A lone tyrosine, set on a helical face beside two acidic residues, marks the site addressed here on a DUF2630 domain-containing protein from Ancylobacter. The binder is a 125-residue nanobody, numbered sequentially along its chain rather than by an antibody scheme. All structures are modeled, and the effects on binding are estimates that no experiment has checked.

Target sequence: MPKDRTMTDNPNLTDLLSELEAALEDHSYALHTARRPSLTLEDRLAIVRASRETWQRLVVARRALDEAVGVVC

Starting nanobody: DVQLVESGGGLVQPGGSLRLSCAASGRASLLYAMGWFRQAPGKEREFVVAIDRFGRTKDAVSLEGRFTISRDNAKNTVYLQINSLRPEDTAVYYCASQFGPRSGLPYTVEEMDYWGQGTLVTVSS

Computed backbone of the complex, before any changes:
């Protein structure tokens, strides 16, 4: 019998994982940048505010993946 | 203390090509992303294409891949290559940048932190 594709081979699932990875990268970048010692107060507050948006993106990406694979919390 | 200066605009015939440049200065090495918006007469400013610090790019689907962004990190400069120019591409083209990441590509006007003054592209036969 031909081998069935796994959930990880689903093109929609691959897109959801890619979005989650991008969201994680951006959130990590924002946090690391916010910790730089020579950052001005203005820049630090700006990147901290941006990190709220990167966090929300990450939450949405996680939820979308869970829903696609049938995980209910 | 970030300045964006566009150049390369002008008059061009339909079917032609044009390359715009945007040089960032000041604290430009801290920028997360840079990109291009445009505003045609009587219309709202719209997203064209952008590139983030990880090299990820996204263009507006309606532009059919005719707009390509590239970046020279050493110069803090991005370029917009516009091919197969059409009269509806006539607009003021604005460089814009993000200091930090927000909701991801594509970007909205409200998500951009710095703006250039714009460069006019006129496509006319």
């Amino acid at each position: 019998m031909p081998k069935d594709r796994t959930m990880t081979d689903n093109p929609n699932l691959t897109d959801l994982l890619s979005e989650l990875e991008a969201a994680l990268e951006d959130h990590s970048y924002a946090l690391h940048t916010a910790r730089r010692p020579s950052l001005t107060l203005e820049d630090r507050l700006a990147i901290v505010r941006a990190s709220r948006e990167t966090w929300q993106r990450l939450v949405v990406a996680r939820r979308a993946l869970d829903e696609a694979v049938g995980v209910v919390c | 203390d970030v300045q964006l200066v566009e150049s390369g605009g002008g008059l061009v015939q339909p079917g032609g090509s044009l390359r715009l440049s945007c040089a960032a200065s000041g604290r430009a090495s801290l920028l997360y992303a840079m990109g291009w918006f445009r505003q045609a007469p009587g219309k709202e400013r719209e997203f064209v294409v952008a590139i983030d610090r990880f090299g990820r790019t996204k263009d507006a689907v309606s532009l059919e891949g005719r707009f390509t962004i590239s970046r020279d990190n050493a110069k803090n400069t991005v370029y917009l290559q516009i091919n197969s120019l059409r009269p509806e591409d006539t607009a003021v083209y604005y460089c814009a940048s993000q200091f930090g990441p927000r909701s991801g590509l594509p970007y909205t006007v409200e998500e951009m932190d710095y703006w250039g003054q714009g460069t006019l592209v006129t496509v006319s036969s």

In the starting model, the target's Tyr29 meets all three binding loops, through Tyr32 in CDR1, Arg53 and Phe54 in CDR2, and Pro101 in CDR3. Each round changes the binder and is compared with the baseline, the best design up to that point.

Round 1 makes the replacement Arg27Lys in CDR1, where the arginine forms a salt bridge with the target's Asp43. Predicted affinity is far lower, and the variant has no reliable placement on the target. Lysine keeps the charge, but the starting interface may depend on arginine's longer reach.

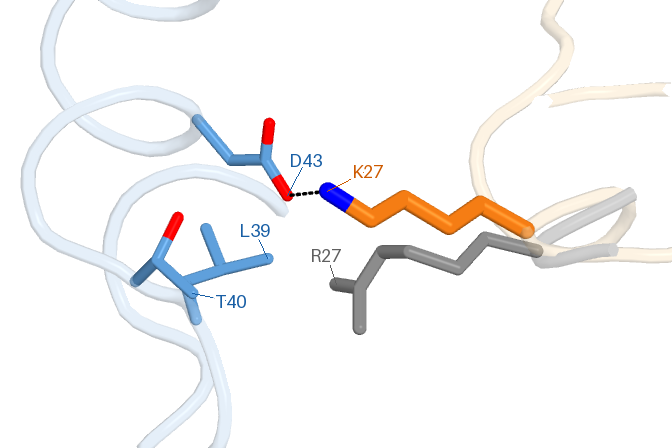
Arg27Lys near target Leu39, Thr40 and Asp43, with the old side chain gray, the new one orange and target residues blue. In every panel, a dashed line is a polar contact in that particular model; the text counts only contacts that most of the models share.

Round 2 tests Glu111Gly, at a CDR3 glutamate lying near the like charge of target Glu53. The variant ranks far worse, with no dependable binding mode. The contacts do not explain this, since removing a repulsion might be expected to help.

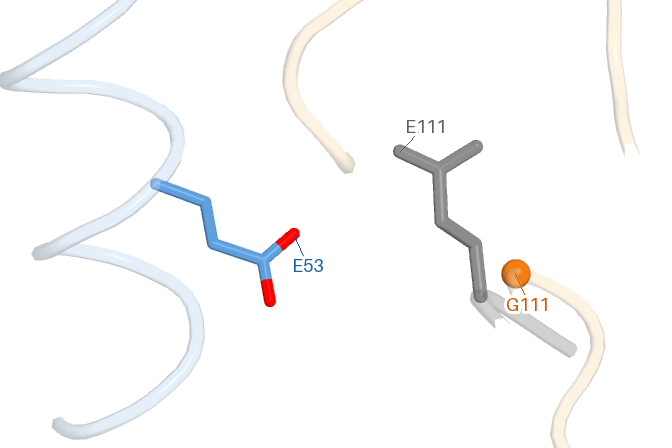
Glu111Gly with target Glu53.

Round 3 combines Leu30Tyr + Arg56Asn + Phe99Leu + Gly100Gln. Arg56, in CDR2, rests against the target's Ala22 and forms salt bridges with its Glu25 and Asp26, while Phe99, in CDR3, lies against its Asp43 and Ala46. Leu30 grazes the target around Leu39, and Gly100 skims its Ile47 and Ala50. The set is predicted to impair binding severely and yields no trustworthy complex. Lost charge pairing and added bulk are both possible causes.

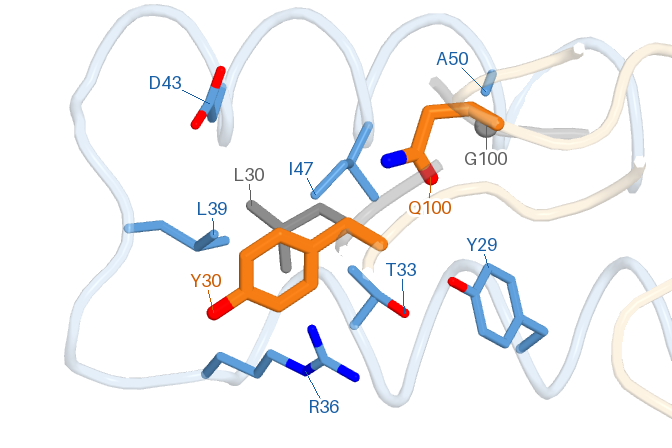
Leu30Tyr and Gly100Gln with target residues including Tyr29, Leu39, Ile47 and Ala50.

Round 4 introduces Arg102Lys in CDR3, where the arginine contacts target Ala50 and forms a salt bridge with target Glu53. Predicted affinity is essentially unchanged, and the baseline is retained. The lysine still touches Glu53 but loses the salt bridge and the Ala50 contact. Elsewhere, the backbone of binder Ser103 gains a hydrogen bond to target Arg57, and binder Glu111 is no longer near Glu53. The salt bridge appears dispensable, or these shifts offset its loss.

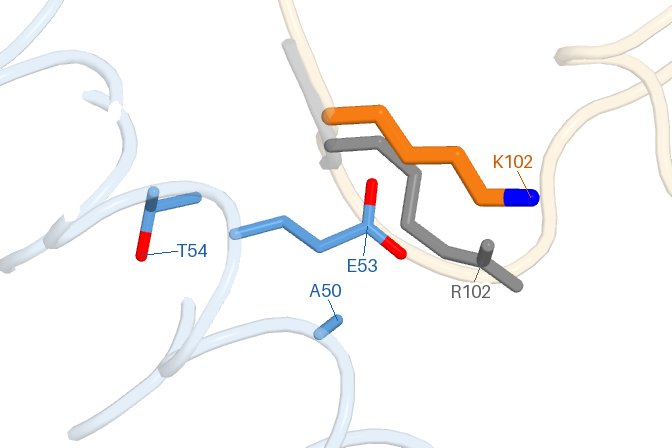
Arg102Lys with target Ala50, Glu53 and Thr54.

In round 5, Ser103Asp replaces a CDR3 serine that lightly touches the target's Glu53 and Arg57. Predicted affinity decreases sharply, and the model cannot place the binder with confidence. Repulsion from Glu53 may outweigh any attraction to Arg57.

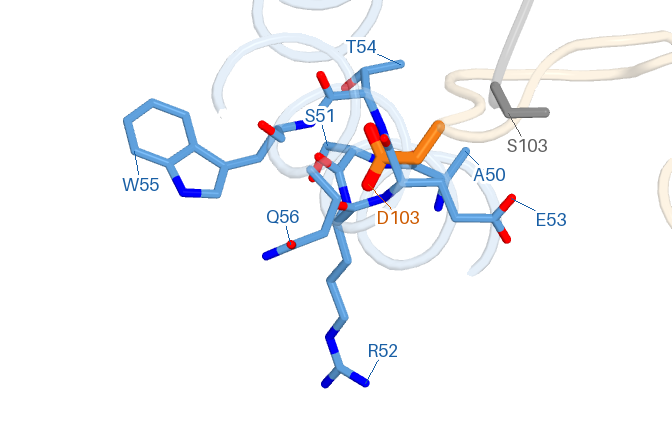
Ser103Asp laid onto the earlier design's pose, with target residues Ala50 through Gln56.

Round 6 applies Arg56Lys to the residue that pairs with target Glu25 and Asp26. This is predicted to diminish binding greatly, leaving the complex poorly defined. Positive charge alone seems insufficient here, probably because arginine's broad guanidinium group can span two carboxylates more readily than lysine's single amine.

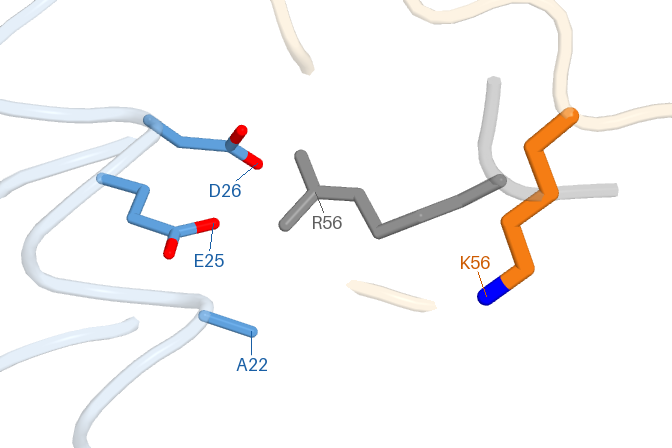
Arg56Lys with target Ala22, Glu25 and Asp26.

Round 7 tests Arg53His + Arg56Tyr + Phe99Ala + Ser103Ala. Arg53 lies against target Tyr29 and hydrogen-bonds to it, and the other three residues make the baseline contacts described above. The design ranks far worse and has no settled orientation. Losing Arg56 could be enough, given round 6, but the four effects cannot be separated.

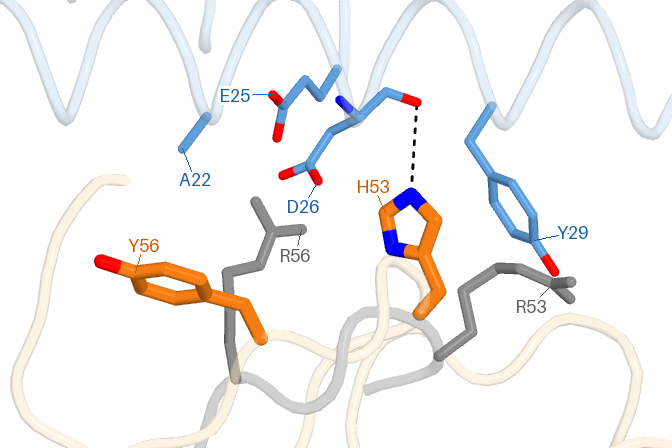
Arg56Tyr and Arg53His with target Ala22, Glu25, Asp26 and Tyr29.

Round 8 brings together Arg27Lys + Tyr32Arg + Phe99Gln + Ser103His. The newly varied residue, Tyr32, hydrogen-bonds to target Asp26 and lies against both it and target Tyr29. Predicted affinity is much lower, and no reliable complex emerges. Two aromatic contact residues are lost, alongside a replacement that was already costly alone.

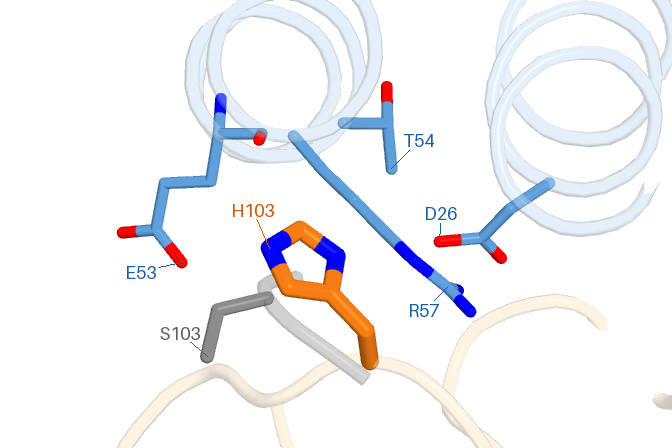
Ser103His with target Asp26, Glu53, Thr54 and Arg57.

Round 9 makes Arg56Ser + Pro101Leu + Ser103Asp + Gly104Lys. In CDR3, Pro101 sits against the target's Asp26, Tyr29 and Thr54, and Gly104 brushes its Arg57. The combination is predicted to impair binding heavily, and its placement is uncertain. Because it removes Arg56 and repeats Ser103Asp, it says little about the proline or glycine individually.

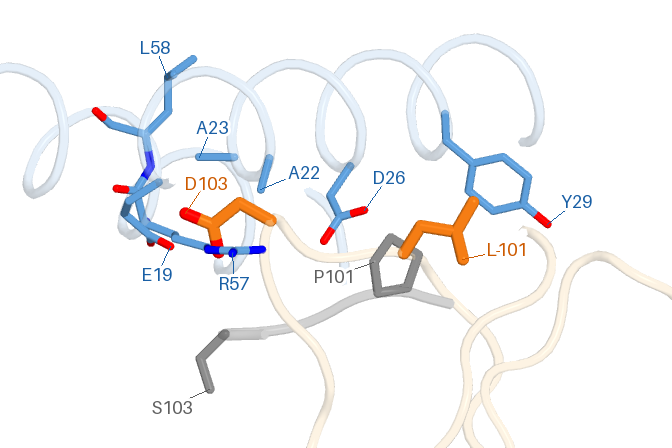
Pro101Leu and Ser103Asp laid onto the earlier design's pose, with target residues including Asp26, Tyr29 and Arg57.

Round 10 isolates Phe99Ser, at the ring that covers target Asp43 and Ala46. Predicted affinity decreases steeply, with no credible binding mode. A small polar side chain probably leaves this stretch of helix uncovered, which may also have contributed in the earlier sets that replaced Phe99.

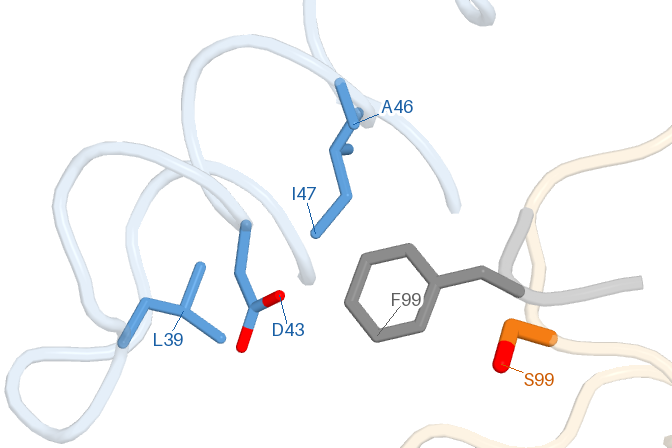
Phe99Ser with target Leu39, Asp43, Ala46 and Ile47.

Round 11 tests Arg56His + Gly100Ala + Ser103Thr + Gly104Thr, changing the salt-bridging arginine and three small CDR3 residues that only skim the target. The variant ranks far worse and cannot be positioned reliably. Histidine is shorter than arginine and mostly neutral, so weaker pairing with target Glu25 and Asp26 is one plausible cause.

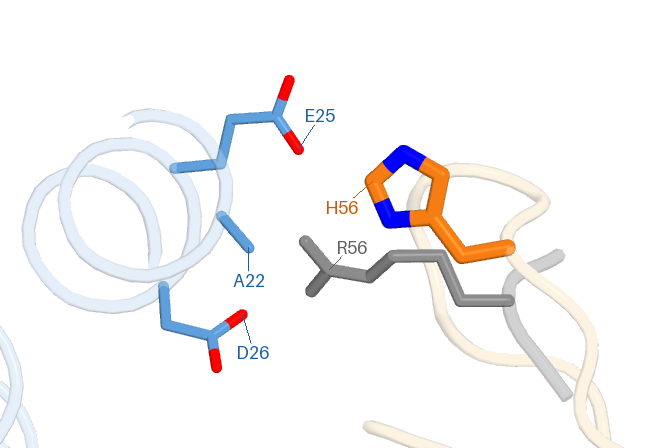
Arg56His with target Ala22, Glu25 and Asp26.

Round 12 combines Arg27Lys + Phe99Asp + Gly104Lys + Glu111Asp. The first two original residues both contact target Asp43, while the others lie near target Arg57 and Glu53, respectively. Predicted affinity is far lower, and the complex is unresolved. Among several possible penalties, Asp99 would put a negative charge beside Asp43 where an aromatic ring had been.

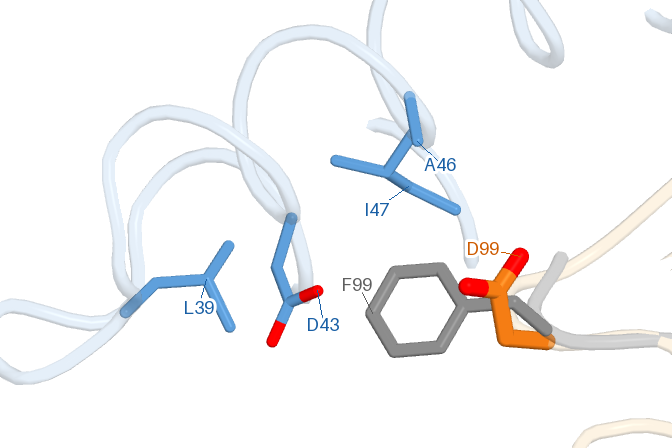
Phe99Asp laid onto the earlier design's pose, with target Leu39, Asp43, Ala46 and Ile47.

Round 13 introduces Leu31Val + Gln98Arg + Gly100Val + Ser103Ala. Leu31 and Gln98 have no consistent target contact, Gly100 skims target Ile47 and Ala50, and Ser103 skims target Glu53 and Arg57. The set is predicted to improve binding and becomes the baseline. Val100 now fits against the target's Ala46, Ile47 and Ala50, Ala103 rests on its Arg57, and Val31 grazes its Tyr29, while Arg98 makes no steady contact.

Binder Ser29 also gains a backbone hydrogen bond to target Arg36, Arg56 gains one to the backbone of target Ala22, and Phe99 reaches target Thr33. Binder Arg53 loses its hydrogen bond, and Arg102 withdraws from the target. Valine filling a nonpolar patch is a reasonable explanation for the gain, although no replacement is isolated.

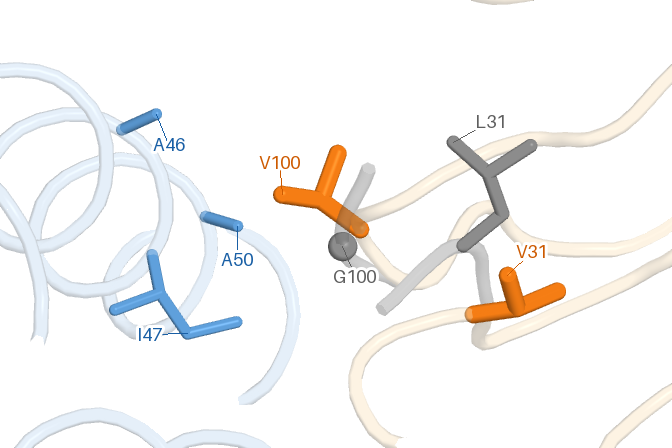
Gly100Val and Leu31Val, with target Ala46, Ile47 and Ala50.

Round 14 makes Ser29Glu in the binder's CDR1, where the serine's backbone hydrogen-bonds to target Arg36. Predicted affinity is higher, and the replacement is carried forward. The glutamate lies against Arg36 in place of that hydrogen bond. A longer side chain of complementary charge likely suits this target loop, though no salt bridge is seen.

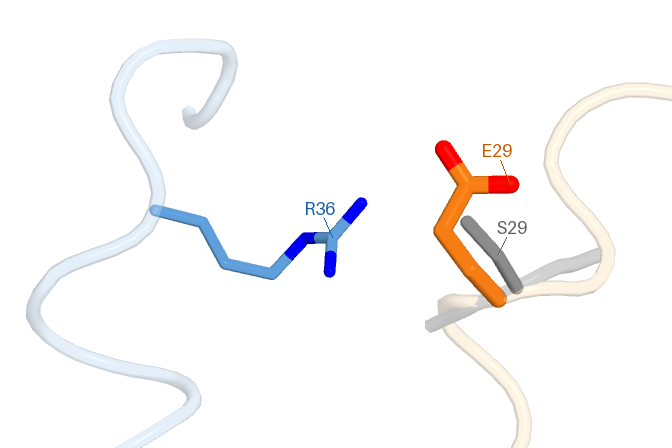
Binder Ser29Glu with target Arg36.

Round 15 tests Glu29Ser + Val31Ile + Arg56Asn + Leu105Val. Binder Glu29 contacts target Arg36, Val31 grazes target Tyr29, Arg56 engages target Ala22, Glu25 and Asp26, and Leu105 has no steady partner. These changes are predicted to diminish binding substantially, with no dependable placement. The set undoes the previous gain and removes the Arg56 salt bridges, and both probably contribute.

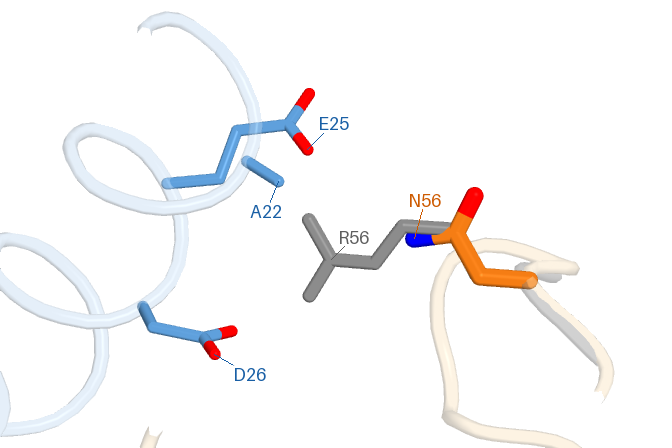
Arg56Asn laid onto the earlier design's pose, with target Ala22, Glu25 and Asp26.

In round 16, Tyr32Asp replaces the ring that contacts target Tyr29 and hydrogen-bonds to target Asp26. The design ranks far worse, and its binding mode is indeterminate. Aspartate likely forfeits both the aromatic contact and the hydrogen bond while bringing a like charge toward Asp26.

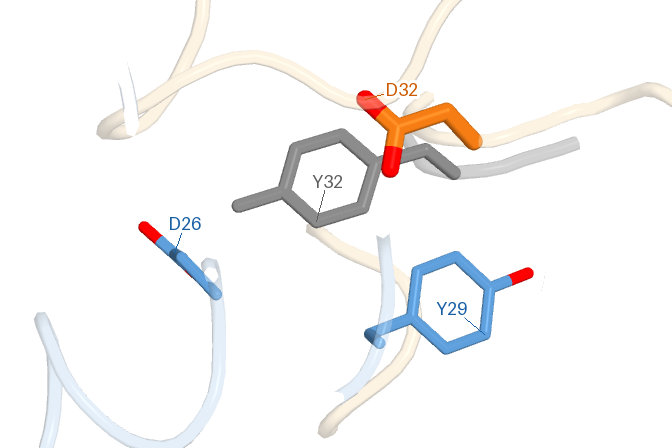
Tyr32Asp with target Asp26 and Tyr29.

Round 17 applies Leu105Gly to a CDR3 residue with no consistent target contact. Predicted affinity increases, making this the new baseline. The glycine also stays clear of the target, but the backbone of binder Phe99 gains a hydrogen bond to target Tyr29. The effect is presumably indirect, perhaps through greater freedom for the loop to settle.

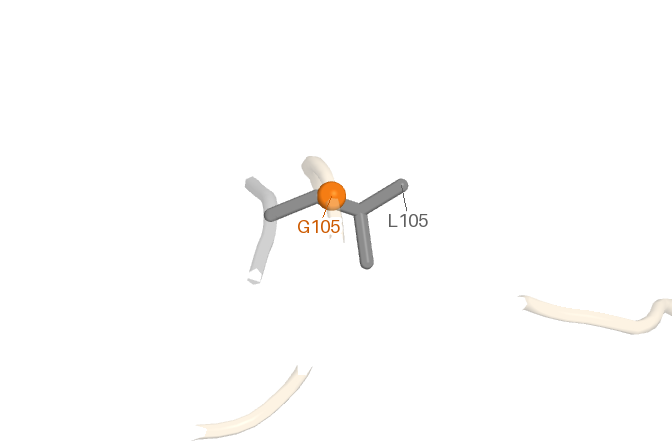
Leu105Gly, with no target residue close enough to be drawn.

Round 18 combines Arg27Lys + Arg53Phe + Arg102Gln + Thr108Ser. In this baseline, Arg27 hydrogen-bonds to the backbone of target Ser38, Arg53 lies against target Tyr29, and Arg102 and Thr108 have no steady contacts. The set is predicted to boost binding and is kept. Phe53 maintains the contact with Tyr29, Lys27 brushes Ser38, Gln102 brushes target Asp26, and Ser108 remains without a partner. The binder's backbone hydrogen bond to Tyr29 shifts from Phe99 to Val31.

An additional ring beside the target tyrosine may help, but the credit cannot be assigned. Arg27Lys, so costly in round 1, is accommodated here, possibly because Arg27 had already given up its salt bridge with target Asp43.

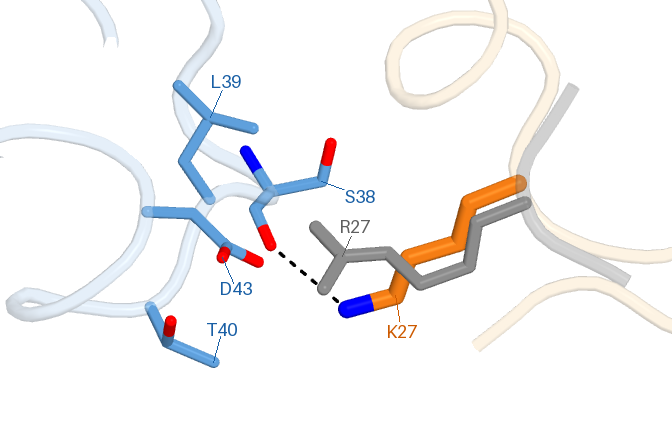
Arg27Lys with target Ser38, Leu39, Thr40 and Asp43.

The round 18 design is the best overall. It carries the replacements from rounds 13, 14, 17 and 18, ranks far better than the start, and has a confidently modeled interface.

Final nanobody: DVQLVESGGGLVQPGGSLRLSCAASGKAELVYAMGWFRQAPGKEREFVVAIDFFGRTKDAVSLEGRFTISRDNAKNTVYLQINSLRPEDTAVYYCASRFVPQAGGPYSVEEMDYWGQGTLVTVSS

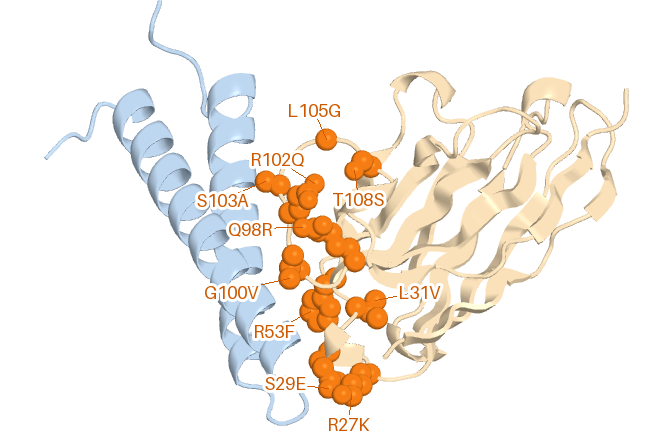
The whole final complex, with the target pale blue, the binder pale orange and side chains that differ from the start as orange spheres.

The predictions favor a binder that surrounds the target's Tyr29 with rings, supplied here by Tyr32, Phe53, Phe54 and Pro101, with Tyr32 also hydrogen-bonding to target Asp26. Of these, only position 32 was varied alone. The acidic pair, target Glu25 and Asp26, appears to need arginine at binder position 56, since every variant lacking it ranks far worse, even with lysine. The target surface spanning Thr33, Asp43, Ile47 and Ala50 suits nonpolar side chains, a large aromatic at position 99 and probably a valine at 100. At the edges, the models favor glutamate at binder position 29 facing target Arg36, a small neutral residue at 103 beside target Arg57, and glycine at 105, while a salt bridge to target Glu53 seems optional. They disfavor aspartate at binder positions 32 and 103 and a small polar residue at 99. They also caution against assuming that lysine can stand in for arginine, or that removing a nearby like charge such as binder Glu111 will help.